The target was a YdhG-like domain-containing protein from Roseobacteraceae.

Target sequence: MEHAPAPLLALIAKWSGPAQQGLWACRAIFHDVAGAAGIGDLDESLKWGQPSWRPIKLRTGSTLRVSWDSGDPDHLPLFVDCKTDLASRMRSLYPDLPQNDGRRCLAVDLTQPLPEQAIAHLAQMTFCYHLKTASVG

Starting nanobody, numbered sequentially along its chain: EVQLVESGGGLVQPGGSLRLSCAASGFLSFGLHMSWVRQAPGKGLEWVATIKPFEGEIDYVDSVKGRFTISRDNAKKSLYLQMNSLRAEDTAVYYCARVILLSGEIDYRGQGTLVTVSS

The predicted pose of the binder on its target:
């Protein structure tokens, strides 16, 4: 939450309470994962109006985005690049998370405890996507 | 703030057993790479055992295989080391540690707990 870019803070302030809490929990997990993986800092930005995270170091990983819409207030979609196998791998690893299209979107249910292990696993695979040490998956 | 606190060390005779515990706080994703490392008097740190994230793959230094068992309880954010058939050369300060996945360097470690194996 601290040190977040001003545009990100401004956007998130418009979300529901549960969605804000969900976003901040995901963000904290993303930074913890990047630190534990040793890949350096994440770039935090808005991409097409959506909160986005990717490694600053080139050729390290892919981008993770999070969105929320008041039309579907109980879900917090996490998006990965559709050219990756990330969503399909997550569907295999976590079959009990039903909001996964197997292509680019895994949505978190904000009415349930956050699936912190699954979020951390996705973040590690995403941010390390281009590294040859894929044994982390 | 991130903290790791070890406990369970003590004085034990050769052939005896001890169970070390490590309580973690401040970690948001405790399921990450956790290890036990030790430092014998006058020596550098030696890696002892690692439990890998997510799938829980386990590895040990050869000198402890078959005698030591690493385990974790993610709900309690705790790491354990069951040490059996202890030998004098196991005497050391034992630390639990989070290890950087790519580099193998220690990110965080606790204050340690002393294990003394002596007749």
């Amino acid at each position: 939450m601290e040190h977040a870019p001003a545009p990100l803070l401004a956007l998130i302030a418009k979300w529901s309470g549960p969605a804000q809490q969900g976003l901040w929990a995901c963000r904290a997990i993303f930074h913890d994962v990047a630190g534990a993986a040793g890949i350096g800092d994440l770039d935090e930005s808005l991409k097409w109006g959506q909160p986005s995270w990717r490694p600053i170091k080139l050729r390290t990983g892919s981008t993770l985005r999070v969105s929320w819409d008041s039309g579907d207030p109980d879900h917090l979609p996490l998006f990965v690049d559709c050219k990756t196998d990330l969503a399909s791998r997550m569907r295999s690893l976590y079959p009990d998370l039903p909001q996964n299209d197997g292509r680019r979107c895994l949505a978190v249910d904000l009415t349930q405890p956050l699936p912190e292990q699954a979020i951390a696993h996705l973040a590690q695979m995403t941010f390390c996507y281009h590294l040859k040490t894929a044994s982390v998956g | 703030e991130v903290q790791l606190v070890e406990s369970g060390g003590g004085l034990v005779q050769p052939g005896g057993s001890l169970r070390l515990s490590c309580a973690a706080s401040g970690f948001l994703s405790f399921g990450l790479h956790m290890s036990w490392v030790r430092q014998a008097p006058g020596k550098g740190l030696e890696w002892v055992a690692t439990i890998k994230p997510f799938e829980g793959e386990i590895d040990y230094v050869d000198s402890v295989k078959g005698r030591f068992t690493i385990s974790r309880d993610n709900a309690k954010k705790s790491l354990y080391l069951q040490m059996n058939s202890l030998r004098a050369e196991d005497t050391a300060v034992y630390y639990c540690a989070r290890v950087i996945l790519l580099s193998g360097e220690i990110d965080y470690r606790g204050q340690g707990t002393l294990v003394t194996v002596s007749s």

All structures and effects on binding here are a prediction model's best guesses, not measurements.

## Trial 1: L32Y/L101Q

Binder Leu32 in CDR1 lay against target Ala36. Binder Leu101 in CDR3 touched target Ala37 and Val136 and made a backbone hydrogen bond with Ala36. The predicted outcome of L32Y/L101Q for target engagement was a large improvement, and the pair entered the baseline.

Tyr32 kept the Ala36 contact and hydrogen-bonded to target Asp32, which binder Ser29 released. Gln101 held the backbone bond but left Val136, and binder Phe30 gained target Glu116 and Gln117. The tyrosine's ability to both pack and bond may have helped, though the swaps were not separated.

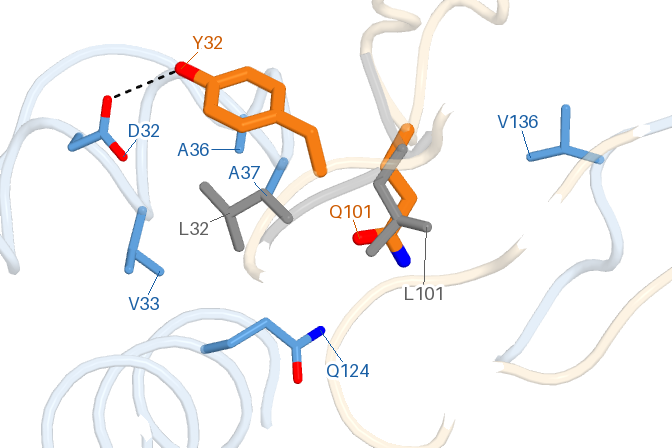
L32Y/L101Q, with old side chains in gray, new ones in orange, and target residues including Asp32, Ala36, Ala37 and Val136 in blue. Each close-up shows one of several predicted models, with close polar atoms joined by dashes; the text follows the consensus of the predictions, so the two can differ.

## Trial 2: E55M

Binder Glu55 in CDR2 rested on target Leu93. Following E55M, the modelled complex showed essentially unchanged binding, and the baseline stayed.

Met55 touched target Tyr94 and His121 instead, and hydrogen bonds to target Gln117 and Gln124 appeared elsewhere. Why these additions brought no benefit was unclear.

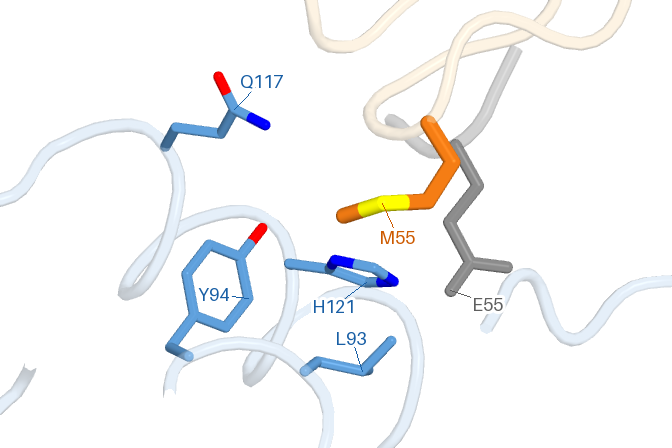
E55M beside target Leu93, Tyr94 and His121.

## Trial 3: Y32N

The binder was changed by Y32N, removing the ring that packed against target Asp32 and Ala36 and the hydrogen bond to Asp32. What followed for predicted binding was severe impairment, so Tyr32 remained.

Asn32 only grazed Ala36, the binder shifted, and its Phe30 left target Glu116 and Gln117. A short amide probably lacked the reach and surface to replace tyrosine.

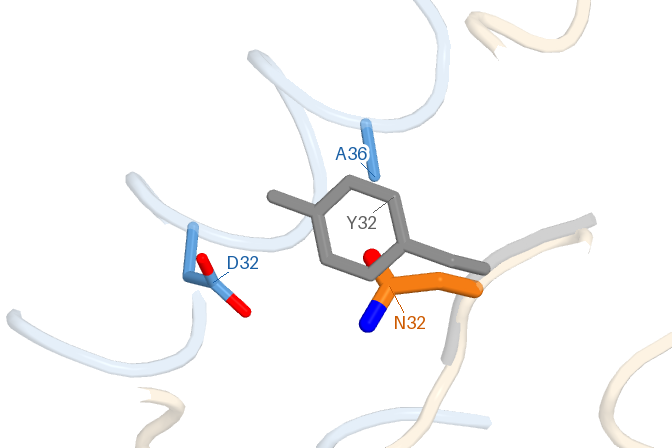
Y32N with target Asp32 and Ala36.

## Trial 4: G31V

Binder Gly31 in CDR1 made only glancing contact with target Ala36. The computed outcome of G31V was an improvement in engagement, and the swap was carried forward.

Val31 settled against target Val33 and Ala36, likely filling a nonpolar space that glycine had left empty. Binder Phe30 also reached target Ala120, and binder Gln101 hydrogen-bonded to target Gln124.

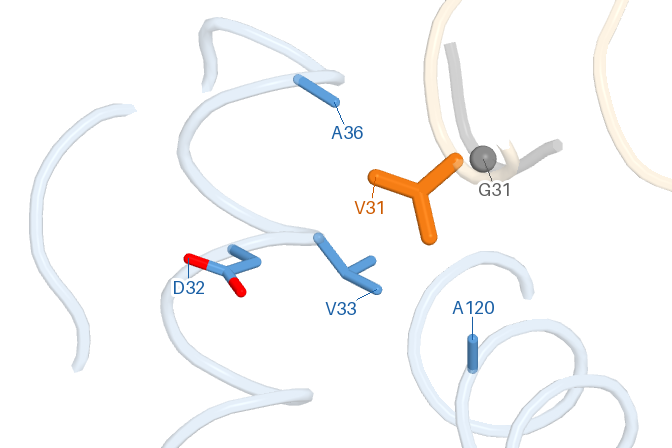
G31V among target Asp32, Val33, Ala36 and Ala120.

## Trial 5: F54I/I100L

Binder Phe54 in CDR2 covered Ala120, His121 and Gln124 on a target helix, while Ile100 in CDR3 skimmed target Gly35 through Gly38. Following F54I/I100L, the complex showed greatly impaired predicted binding, and neither swap was kept.

Ile54 touched the same residues plus target Gln117, Leu100 stayed marginal, and binder Gln101 lost its bond to Gln124. A branched side chain may have fitted the helix less well than a flat ring, but the CDR3 swap could also have been responsible.

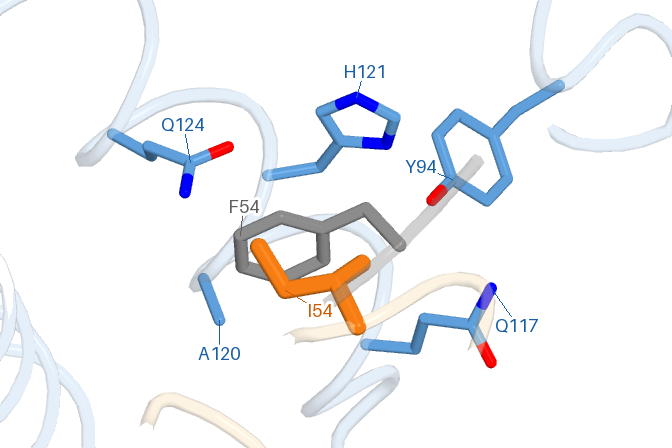
F54I with target Gln117, Ala120, His121 and Gln124.

## Trial 6: E55W

The swap E55W replaced binder Glu55, which by now touched target Leu93 and His121. What followed for modelled binding was impairment, and the baseline stood.

Trp55 merely brushed those residues and target Tyr94 and Gln117. Since flexible methionine had been tolerated, the bulky, rigid indole was probably harder to seat.

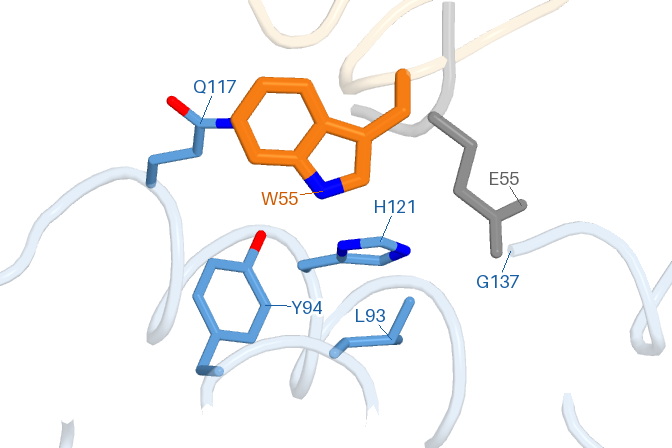
E55W near target Leu93, Tyr94, Gln117 and His121.

## Trial 7: F30Y/F54A

Binder Phe30 in CDR1 lay on target Glu116, Gln117 and Ala120, and binder Phe54 on target Ala120, His121 and Gln124. The predicted outcome of F30Y/F54A was a large loss of engagement, and both swaps were dropped.

Tyr30 hydrogen-bonded to Glu116 and still touched Gln117. Ala54 reached only His121, which binder Glu55 no longer contacted. Losing the ring's cover over the helix seemed the likelier cause, although neither swap was tested alone.

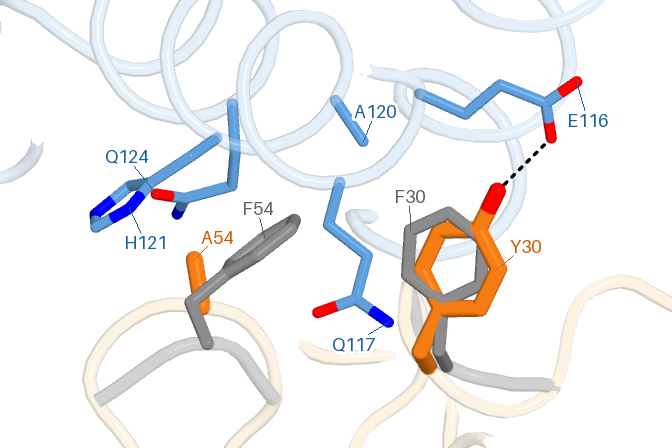
F30Y/F54A with target Glu116, Gln117, Ala120, His121 and Gln124.

## Trial 8: F54Y/Q101L

Binder Phe54 sat on target Ala120, His121 and Gln124. Binder Gln101 touched target Ala37 and bonded to Gln124 and the Ala36 backbone. Following F54Y/Q101L, the modelled complex showed much poorer binding, so the baseline was retained.

The binder moved, with Tyr54 adding target Val33 and a hydrogen bond to the Ala120 backbone. Leu101 lay on target Ile29 without the glutamine's bonds, and binder Val31 lost Val33. Leu101 had made the backbone bond in the starting design, so the added hydroxyl may have driven the shift, but the effects could not be separated.

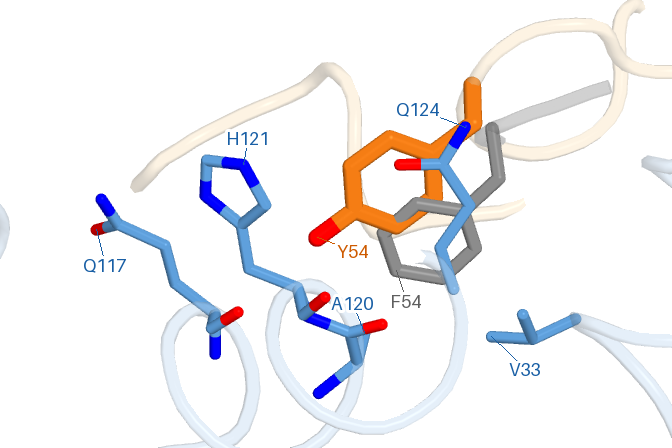
F54Y near target Val33, Ala120, His121 and Gln124, with the old binder laid onto the new pose.

## Trial 9: F30Q

The binder was changed by F30Q, removing the ring that touched target Glu116, Gln117 and Ala120. No net effect on predicted binding followed, and Phe30 stayed.

Gln30 hardly reached Glu116 and Gln117, and binder Glu55 lost target His121. The ring's packing apparently contributed little.

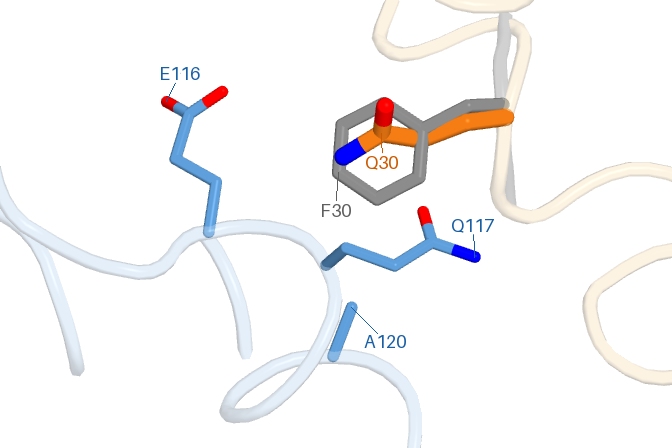
F30Q beside target Glu116, Gln117 and Ala120.

## Trial 10: V99I

Binder Val99 in CDR3 scarcely touched target Ala36. The computed outcome of V99I for engagement was no real change, and it was not adopted.

Ile99 reached Val136 near the end of the target chain, perhaps too peripheral a contact to matter.

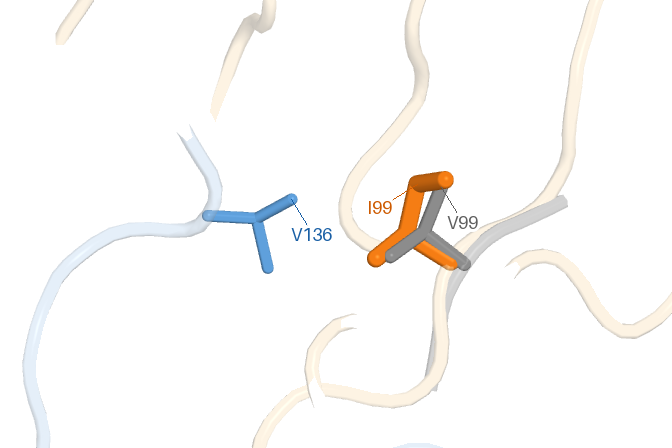
V99I with target Val136.

## Trial 11: L28R

Binder Leu28 in CDR1 rested against target Asp32. Following L28R, the complex showed improved predicted binding, and Arg28 joined the baseline.

Arg28 packed along target Ile29 and Asp32 and formed salt bridges with Asp32 and Glu116. Its long side chain probably preserved packing while bringing a positive charge to these acidic residues.

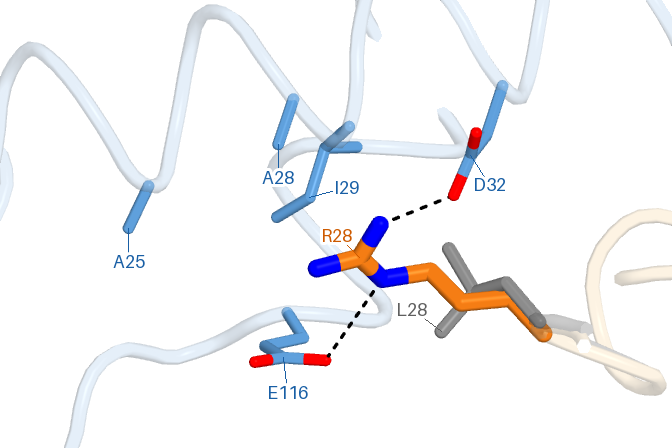
L28R with target Ile29, Asp32 and Glu116.

## Trial 12: D59G/L102R

The binder was changed by D59G/L102R. Its Asp59 in CDR2 had no lasting target contact, while Leu102 in CDR3 touched target Gly38 and made a backbone hydrogen bond with Ala37. Modelled binding came out about the same, and neither swap was carried forward.

Gly59 stayed out of steady contact, and Arg102 kept the bond while leaning on target Leu131. A bond between backbones needs no particular side chain, which may explain the tolerance.

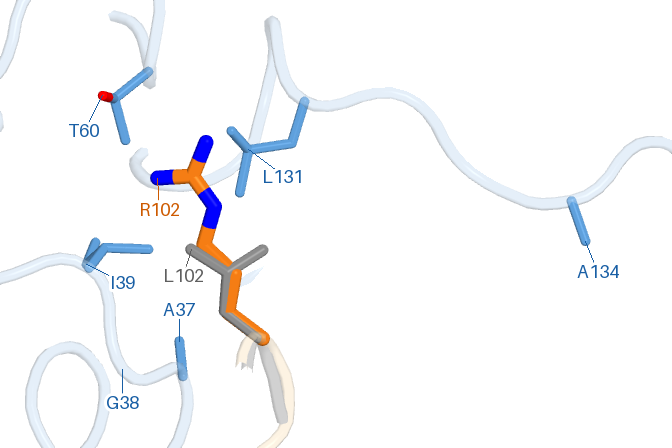
L102R near target Ala37, Gly38 and Leu131.

## Trial 13: Y32K

In this baseline, binder Tyr32 packed against target Ala36. The predicted outcome of Y32K was a large loss of engagement, and the tyrosine was kept.

The variant could not be placed on the target with confidence, leaving no contacts to interpret. Together with Y32N, this suggested that the ring mattered, and that a positive charge was no substitute despite nearby target Asp32.

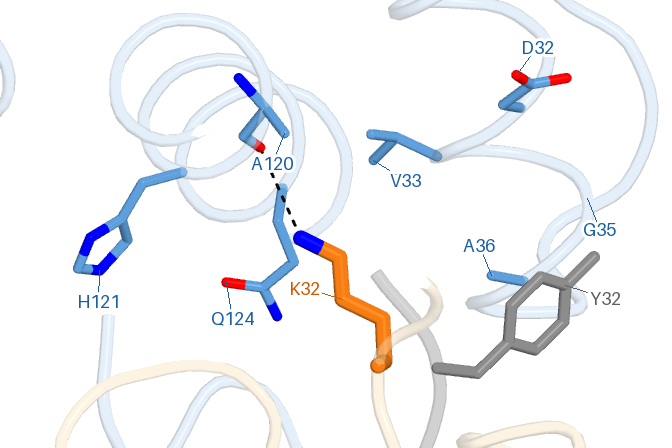
Y32K with target Asp32, Val33, Gly35 and Ala36.

## Trial 14: V31D

Binder Val31 sat against target Val33 and Ala36. Following V31D, the modelled complex showed badly impaired binding, and the swap was discarded.

Asp31 lay close to target Asp32, and binder Phe30 lost target Ala120. Repulsion between like charges probably compounded the loss of nonpolar packing.

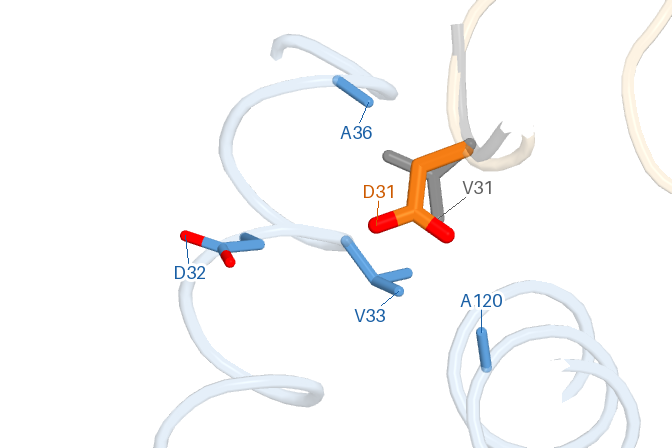
V31D beside target Asp32, Val33 and Ala36.

## Trial 15: V31S

The swap V31S replaced the same binder valine on target Val33 and Ala36. What followed for predicted binding was severe impairment, so Val31 remained.

Ser31 made only faint contacts. Binder Arg28 lost its salt bridge to target Asp32, and binder Phe30 left target Glu116 and Ala120. As glycine, aspartate and uncharged serine all fell short of valine, missing nonpolar bulk was the likely common cause.

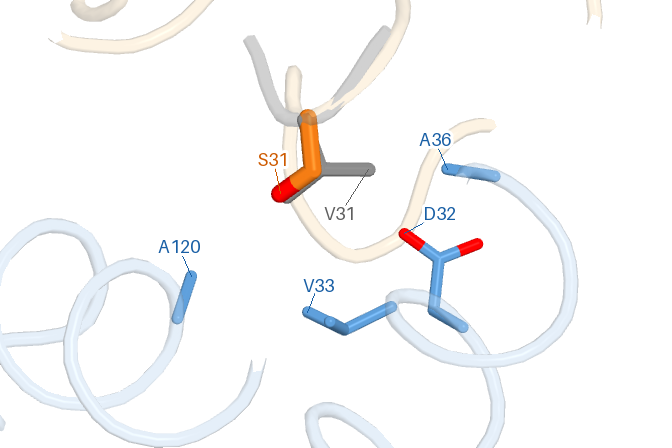
V31S among target Asp32, Val33, Ala36 and Ala120.

## Final design

The best design carried L28R/G31V/L32Y/L101Q. It was predicted to bind far better than the start, with a confidently modelled interface.

Final sequence: EVQLVESGGGLVQPGGSLRLSCAASGFRSFVYHMSWVRQAPGKGLEWVATIKPFEGEIDYVDSVKGRFTISRDNAKKSLYLQMNSLRAEDTAVYYCARVIQLSGEIDYRGQGTLVTVSS

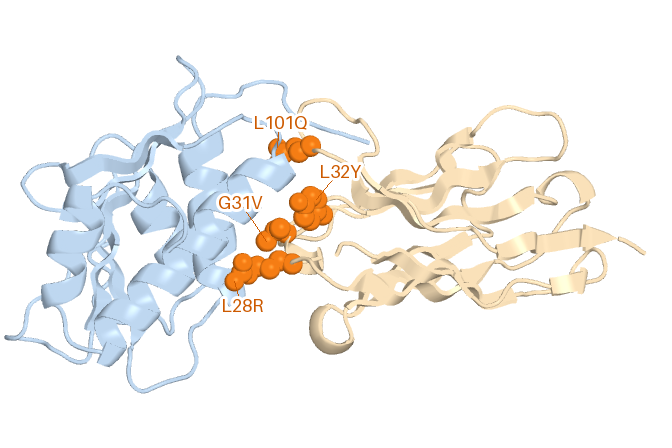
The whole final complex, with the target in pale blue, the binder in pale orange and side chains that differ from the start as orange spheres.

## What the target wants

The predictions favored a CDR1 matched to the target helix bearing Ile29 to Ala36. That meant a long, positive side chain at binder position 28 for target Asp32 and Glu116, a compact nonpolar one at 31 for Val33 and Ala36, and tyrosine at 32 over Ala36. In CDR3, positions 101 and 102 bonded backbone to backbone with target Ala36 and Ala37, and Gln101 also reached target Gln124. Phenylalanine appeared best at binder position 54, across target Ala120, His121 and Gln124, although positions 54 and 101 were only changed in paired swaps.

Binder positions 30, 59, 99 and 102 tolerated some change without gain. The predictions argued against small polar or acidic residues at 31, asparagine or lysine at 32, tryptophan at 55 and, less certainly, replacing Phe54.